Side-chain changes in a minibinder against a DUF1579 family protein

A tyrosine on one strand of the target, a DUF1579 family protein from Maricaulis sp., offers its ring to several side chains of a 69-residue minibinder. The structures here are computed, and each effect comes from a model's assessment of the interface rather than from measurement.

Target sequence: MTATRNDQKSLKSDLAEQGPSTHDVAGNWTAAIETMQGDGNWELAGEELVSIRYLLGGRALREDPAEYPINVFRLESTIQYDQNRDIYRLVAIDDTWGNMDIYEGGWTEANVLSLNNLRSDTSFENADGSSLHFRLTTRIEGPDSHVYQVDMSQGHGDSWRPYQRITRTRYGIENSPQ

Starting binder: MYDPEDMKELIEKLRKAKTEEEKKKLIKDFVKKSGKKNFASVDVLIIAKAGNITYDEAEEIIEEAIREQ

Predicted complex (target, then binder):
């Protein structure tokens, strides 16, 4: 009975074709970068220009490295929805450490995407063999604003402390010359 | 605010340092040159990774250098 296979295939295809996000975060952004200080306060470290663009016909989003980063290194990331596992996966790579850092997770609220590298275990390793882990949380505040927070764990996710917070505001399109 | 070129130089020297005494001196010289009394967690991690020491060790060296100013 071949019709049953076609019905199940169509239903699975519909359920599996979610894109990387229901929120359109592609575009150009100013990024106000705040870093957690040893005294427990946030300090503004500077601003970067960030470009986020679709890859692979819209199935992935890439954040390009900042052209003039405030950090001493450049970083890029790509995020995709893994339809077979029903999770989001993000890979971050940089020009200094040679680390390929893999984050996994999903929507914890309708407008909050939370990823961490606990399961992948691709974190930075301390010299004594213990691991540091990171949690990346994106809160979508509107079509032109989101907040991206990074937390660090020294206890394999038992606790998280603030590390970096990046407020992104859409930039540039209204002022482009014609 | 530290000079980003000073941090890049520190990273390069830490990668080549052979002894823990050498690493400690490099980090302390950087902190003292910066004049900063407080450092971000991201800076501590950068230094720790470059020096192949733990986060807590890097944090302690930095705090010690601040106290010596």
């Amino acid at each position: 009975m071949t019709a049953t296979r076609n019905d199940q295939k169509s239903l699975k295809s519909d359920l599996a074709e979610q894109g990387p996000s229901t929120h359109d975060v592609a575009g150009n952004w100013t990024a106000a970068i705040e870093t957690m200080q040893g005294d427990g306060n946030w300090e503004l470290a500077g601003e970067e220009l960030v470009s986020i663009r679709y890859l692979l016909g819209g199935r992935a989003l890439r954040e390009d490295p900042a052209e003039y980063p405030i950090n001493v290194f450049r970083l890029e990331s790509t995020i995709q929805y893994d339809q077979n596992r029903d999770i989001y996966r993000l890979v971050a790579i940089d020009d200094t450490w040679g680390n390929m850092d893999i984050y996994e997770g999903g929507w914890t609220e309708a407008n909050v995407l939370s990823l961490n590298n606990l399961r992948s275990d691709t974190s930075f390793e301390n010299a004594d063999g213990s691991s540091l882990h990171f949690r990346l949380t994106t809160r979508i505040e509107g079509p032109d604003s989101h907040v991206y927070q990074v937390d660090m764990s020294q206890g394999h996710g038992d606790s998280w402390r603030p590390y970096q917070r990046i407020t992104r505001t859409r930039y540039g399109i209204e002022n482009s010359p014609q | 605010m530290y000079d980003p070129e000073d941090m890049k130089e520190l990273i390069e020297k830490l990668r080549k340092a052979k002894t823990e005494e050498e690493k400690k001196k490099l980090i302390k010289d950087f902190v003292k040159k910066s004049g900063k009394k407080n450092f971000a967690s991201v800076d501590v991690l950068i230094i720790a990774k470059a020096g192949n020491i733990t986060y807590d060790e890097a944090e302690e060296i930095i705090e010690e250098a601040i106290r010596e100013q």

That tyrosine is Tyr163, and Ser41, Val42 and Leu45 of the binder's helix 3 gather around it. The binder loop before this helix runs along target residues Thr35 to Asp39, while helix 4 reaches the target's Asn126, Leu132, Met152 and Arg161. Each variant is made from the working design, meaning the best one so far.

1. Against the target, the p.Tyr55Asn variant is predicted to perform worse than the starting design. In helix 4, Tyr55 lies against the target's Leu132, Met152 and Arg161, hydrogen-bonding to Arg161 and, through its backbone, to Asn126. Asparagine only grazes Asn126 and Leu132, and binder Asp56 loses its hydrogen bond to target Gln154. The small polar side chain probably cannot cover this largely nonpolar patch. Tyr55 stays.

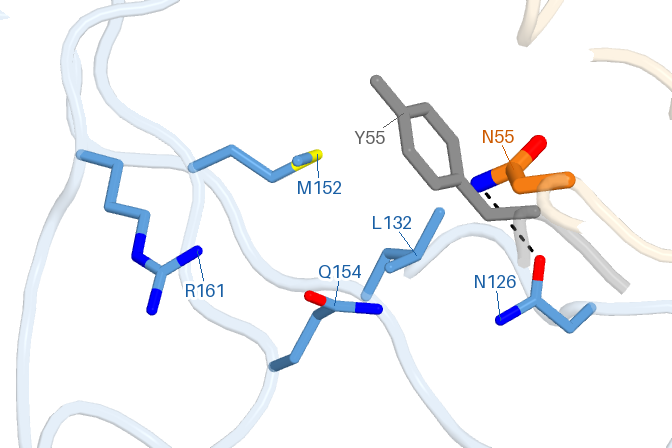
The p.Tyr55Asn substitution, with the old side chain gray, the new one orange, and target residues including Leu132, Met152 and Arg161 blue. Here and below, any dashes link polar atoms that lie close in one sampled model; the text counts only contacts that most of the models share.

2. Together, p.Ile11Thr and p.Thr54Tyr in the binder weaken predicted binding. Position 11, in helix 1, gives up a faint contact with target Val72. Loop position 54 keeps target Asn126 but trades Asp128 for Ala127. Binder Leu45 also parts from target Tyr163, and binder Tyr55 from target Arg161. The new ring may displace its neighbours, though neither substitution is tested alone. Both are dropped.

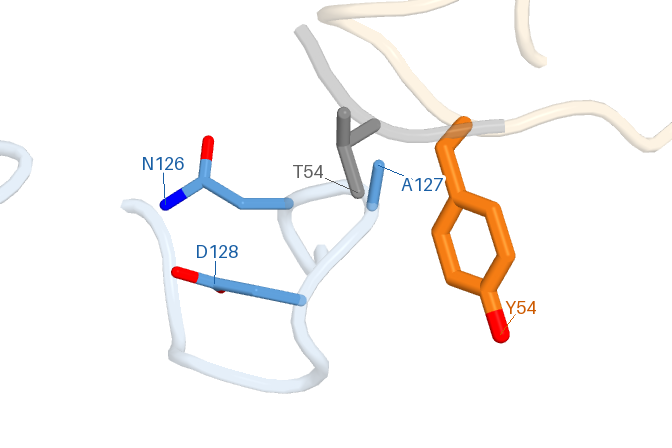
The p.Thr54Tyr substitution beside target Asn126, Ala127 and Asp128.

3. After p.Lys16Glu and p.Ser41Phe, the binder is expected to bind tighter. Position 16, in helix 1, makes no lasting target contact in either form. Phe41 retains serine's backbone hydrogen bond with target Met36 and its contact with Tyr163, while adding packing against Met36, Gln37, Gly38 and Arg161. This wider coverage is the likelier explanation, although a contribution from Glu16 cannot be excluded. Both enter the working design.

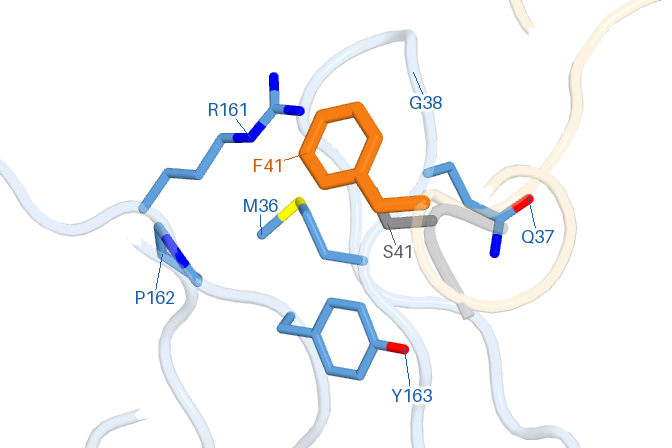
The p.Ser41Phe substitution among target Met36, Gln37, Gly38, Arg161 and Tyr163.

4. Versus the working design, p.Phe41Tyr is predicted to bind about equally well. Tyrosine meets the same target residues and keeps the backbone bond with Met36, suggesting that the ring does the work and the hydroxyl adds little. Phe41 stays.

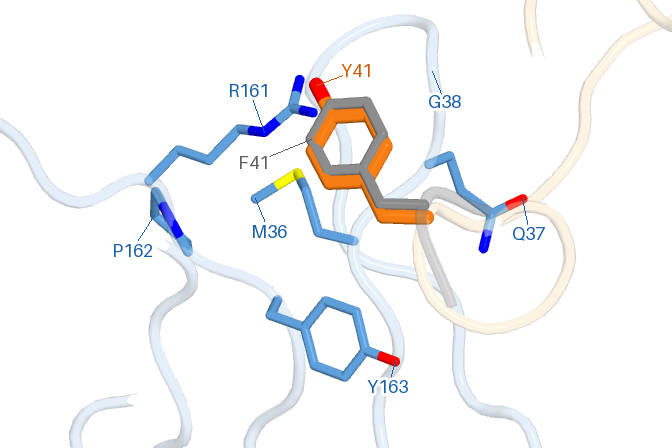
The p.Phe41Tyr substitution with target Met36, Gln37, Arg161 and Tyr163.

5. The p.Val42Trp variant performs worse against the target than the working design in the prediction. Valine rests against target Thr35 and Tyr163, whereas tryptophan meets Phe73 and Gln164, and binder Leu45 loses target Phe134. The indole is probably too bulky to let helix 3 sit as before, and it is not kept.

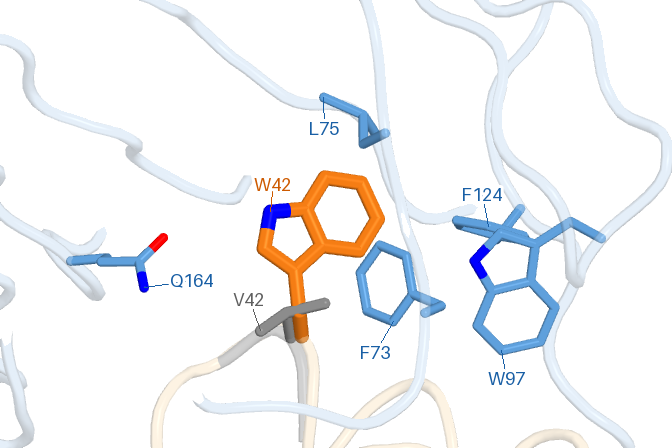
The p.Val42Trp substitution, with the old binder overlaid on the new pose, near target Phe73, Trp97 and Gln164.

6. The loop substitution p.Asn38Glu weakens modelled binding. Binder Asn38 hydrogen-bonds to the backbone of target Gly38 and Asp39 and to the Asp39 side chain. Of these bonds, glutamate keeps only that to the Asp39 backbone, and it brings its negative charge near the aspartate's. Swapping a hydrogen-bond donor for a repelling group plausibly explains the decline. Binder Tyr55 also loses its bond to target Arg161. Asn38 stays.

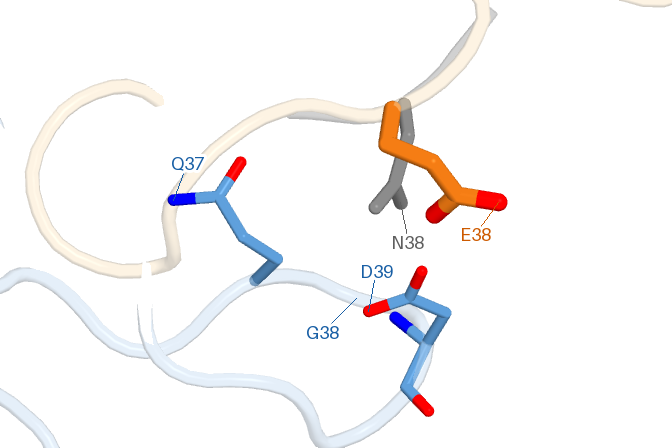
The p.Asn38Glu substitution facing target Gln37, Gly38 and Asp39.

7. After p.Asn38Leu and p.Phe41Pro, the binder is expected to bind far more loosely. Leucine's side chain cannot hydrogen-bond and merely brushes target Gln37 and Asp39. Proline, which lacks a backbone NH, loses the bond with target Met36 and retains only Tyr163. The backbone bond between binder Phe39 and target Gly38 also disappears. The pairing along this stretch seems to come undone, though the blame cannot be apportioned. Neither substitution is kept.

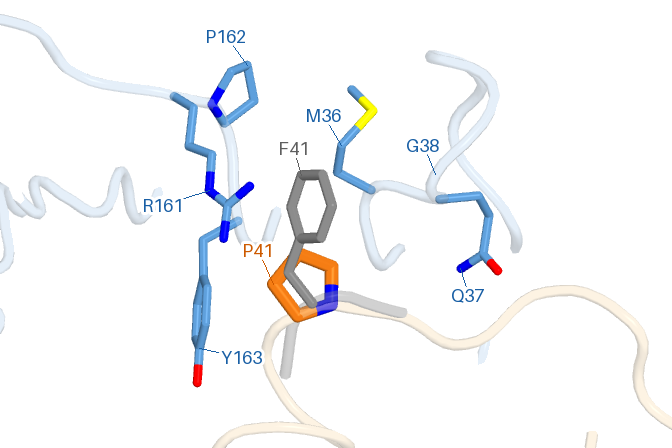
The p.Phe41Pro substitution near target Met36, Gly38 and Tyr163.

8. Versus the working design, p.Asn38Glu with p.Phe41Gly is computed to bind worse. Glu38 again sits near the like charge of target Asp39, while glycine, with no side chain, hardly reaches target Met36 and Tyr163. Binder Phe39 loses its backbone bond with target Gly38, and binder Val42 leaves target Thr35. Glu38 is already unfavourable alone, so glycine's share is uncertain. Both are discarded.

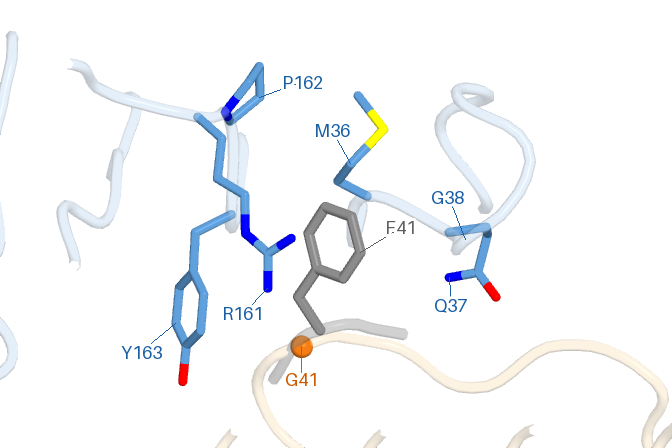
The p.Phe41Gly substitution with target Met36, Gly38, Arg161 and Tyr163.

9. Against the target, the variant with p.Pro4Leu and p.Val42His is predicted to outperform the working design. In helix 1, proline only skims target Val72, whereas leucine settles against Ile70. His42 gives up target Thr35 but contacts Asn71, Phe73 and Tyr163, hydrogen-bonding to Asn71 and Tyr163. A compact polar ring may satisfy partners that valine cannot, without tryptophan's bulk. Either substitution could supply the gain, and both are carried forward.

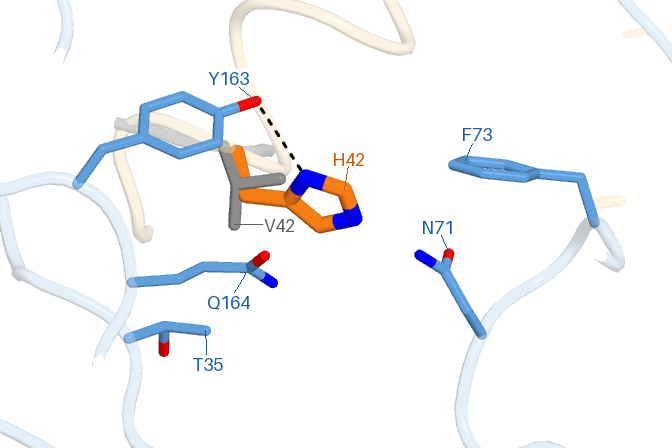
The p.Val42His substitution among target Thr35, Asn71, Phe73 and Tyr163.

10. Combining p.Leu4Met and p.Phe41Tyr in the binder leaves predicted binding about as it is. Met4 has only glancing contact with target Ile70 and Val72, and Tyr41 keeps phenylalanine's target partners except Gln37. Either ring again appears acceptable at position 41. The working design retains Leu4 and Phe41.

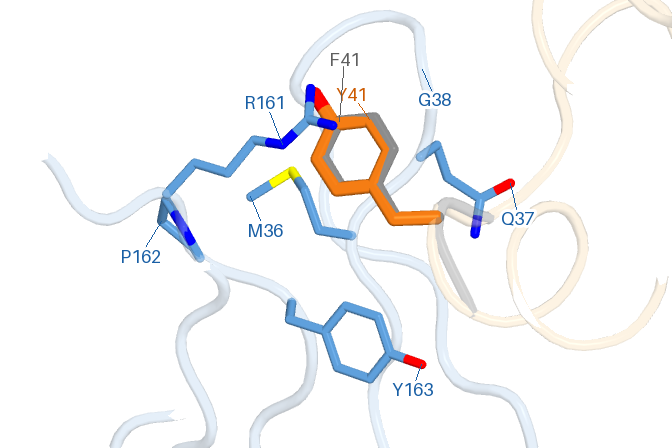
The p.Phe41Tyr substitution alongside target Met36, Gly38, Arg161 and Tyr163.

11. After p.Ala40Pro and p.Phe41Ser, the binder is expected to bind more loosely. In the loop, Pro40 presses on target Thr35 and Gln37, which alanine only grazes, but Ser41 contacts just Tyr163. The backbone pairing with target Met36 and Gly38 is lost, as is binder Asn38's bond to target Asp39. Since the starting design makes these bonds with serine at position 41, proline may be distorting the loop, compounding the loss of the ring. Neither is kept.

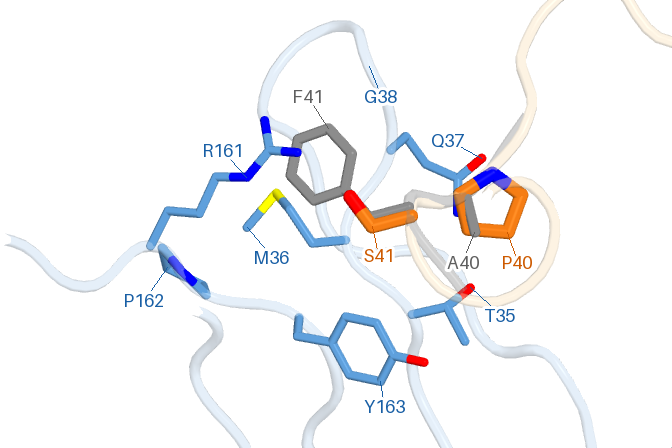
The p.Phe41Ser and p.Ala40Pro substitutions near target Thr35, Met36, Gln37 and Tyr163.

12. Versus the working design, p.Phe39Met is predicted to bind better. Local contacts do not explain this, because either loop residue simply pairs its backbone with target Gly38. Elsewhere, binder Met1 gains target Thr35 and binder Leu4 gains target Asn71 and Val72, while binder Arg15 loses a hydrogen bond to the backbone of target Thr96. Removing the ring may let the binder's N-terminus settle closer. Met39 joins the working design.

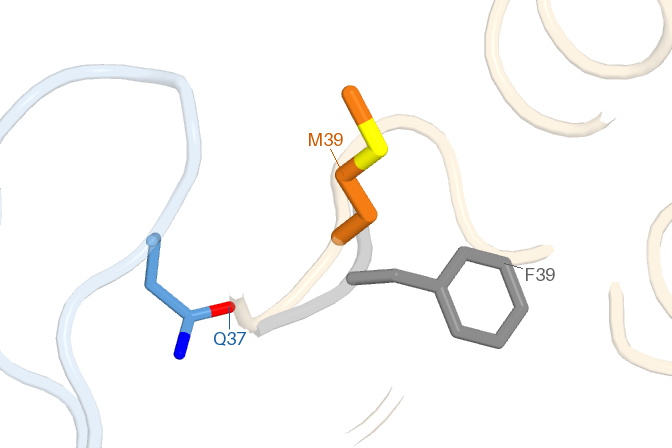
The p.Phe39Met substitution next to target Gln37.

13. The variant with p.Tyr55Trp and p.Ala65Gly performs on par with the working design in the model. Trp55 preserves the backbone bond to target Asn126 and the packing with Leu132 and Met152, exchanging Arg161 for Tyr163. Position 65, also in helix 4, has no persistent target contact before or after. A large aromatic surface at position 55 thus seems more important than the Arg161 hydrogen bond. Neither substitution is adopted.

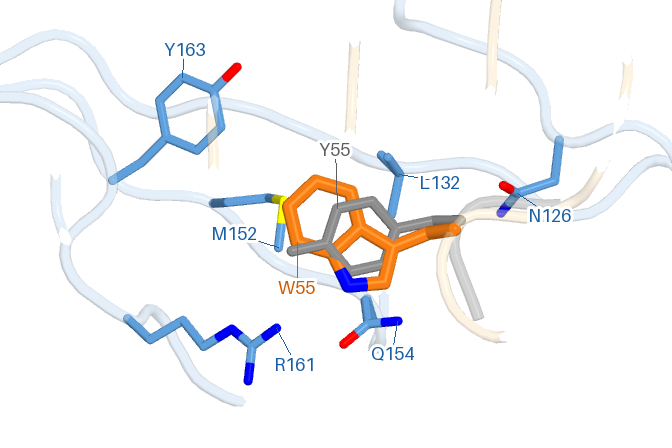
The p.Tyr55Trp substitution among target Asn126, Leu132, Met152, Arg161 and Tyr163.

14. Together, p.Asn38Met and p.Tyr55His in the binder greatly weaken predicted binding. Met38 touches target Gln37 and Glu43 but forfeits the hydrogen bonds to Gly38 and Asp39. His55 keeps target Asn126, Leu132 and Met152 and bonds to Tyr163 instead of Arg161. The whole binder shifts: its Phe41 gains target Phe134 and Val150, while its Met1 leaves target Thr35 and Ala45. Losing the asparagine anchor may permit this slide, though the smaller ring at position 55 could contribute. Both are dropped.

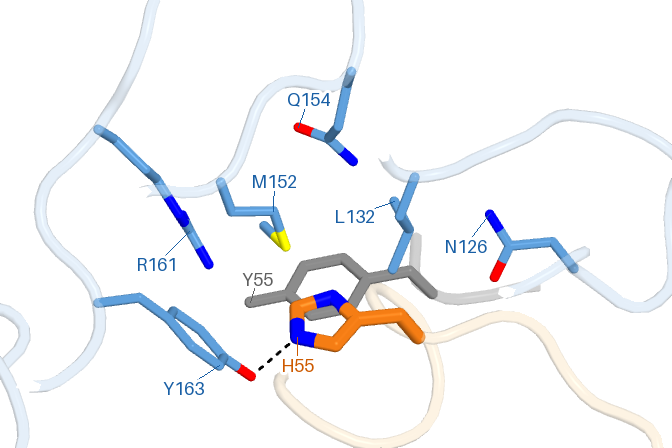
The p.Tyr55His substitution with target Asn126, Leu132, Met152, Arg161 and Tyr163.

15. After p.Asn52Ser, the binder is expected to bind much as before. Either loop residue only skims target Ala127, so there is probably little to gain or lose. Binder Ile46 picks up target Trp97 without evident benefit. Asn52 stays.

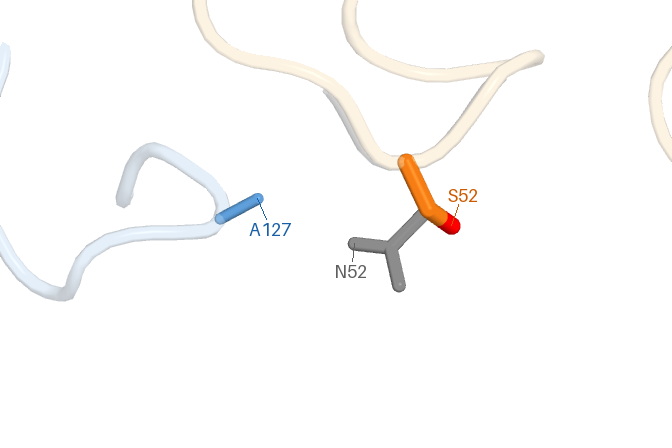
The p.Asn52Ser substitution beside target Ala127.

16. Versus the working design, p.Met39Ser is computed to bind about equally well. The backbone bond with target Gly38 persists, although binder Tyr55 no longer lies against target Arg161. That serine serves as well suggests the earlier gain here comes from removing phenylalanine more than from adding methionine. Met39 stays.

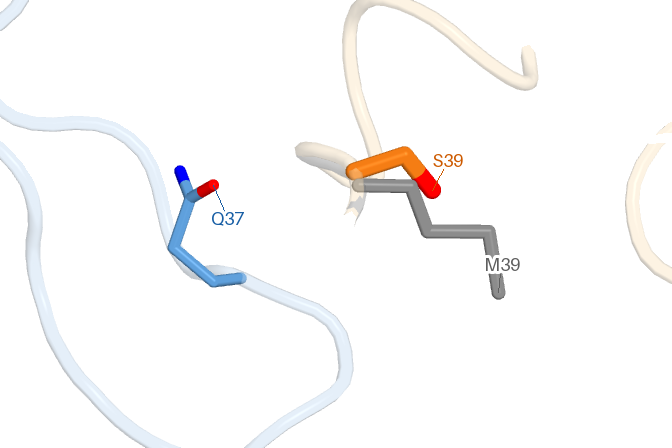
The p.Met39Ser substitution next to target Gln37.

The best design overall is variant 12, which carries p.Pro4Leu, p.Lys16Glu, p.Phe39Met, p.Ser41Phe and p.Val42His. It is predicted to bind far better than the starting design, and its interface is modelled with confidence.

Final binder: MYDLEDMKELIEKLREAKTEEEKKKLIKDFVKKSGKKNMAFHDVLIIAKAGNITYDEAEEIIEEAIREQ

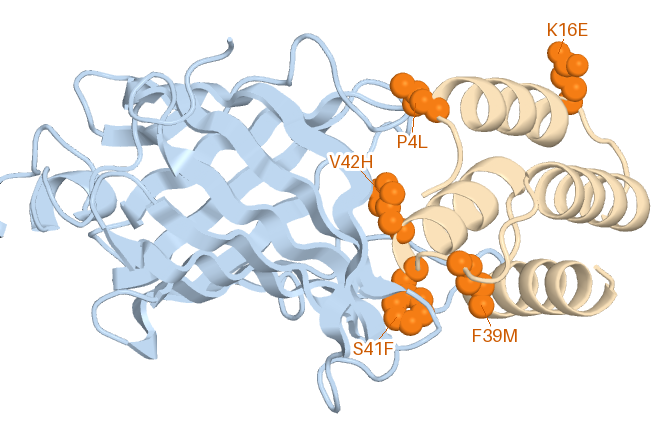
The whole final complex, with the target pale blue, the binder pale orange, and side chains that differ from the start as orange spheres.

The predictions favor a binder that pairs its backbone with target Met36 and Gly38 and uses its Asn38 to hydrogen-bond to target Asp39. Around target Tyr163, they favor phenylalanine or tyrosine at binder position 41 and histidine at 42, the latter tested only alongside Leu4. Binder position 55 does best with tyrosine or tryptophan covering target Leu132 and Met152, and binder position 39 with methionine or serine rather than phenylalanine. Helix 1 lies along target Val72, and the binder's Leu45 and Lys49, never varied, cover an aromatic patch that includes target Trp97, Phe124 and Phe134.

In the binder, the predictions argue against a negative charge at position 38, tryptophan at 42 and a small polar residue such as asparagine at 55. Less certainly, because the evidence comes from paired substitutions, they also discourage threonine at 11 with tyrosine at 54, nonpolar residues at 38, proline at 40 or 41, and giving up the aromatic ring at 41.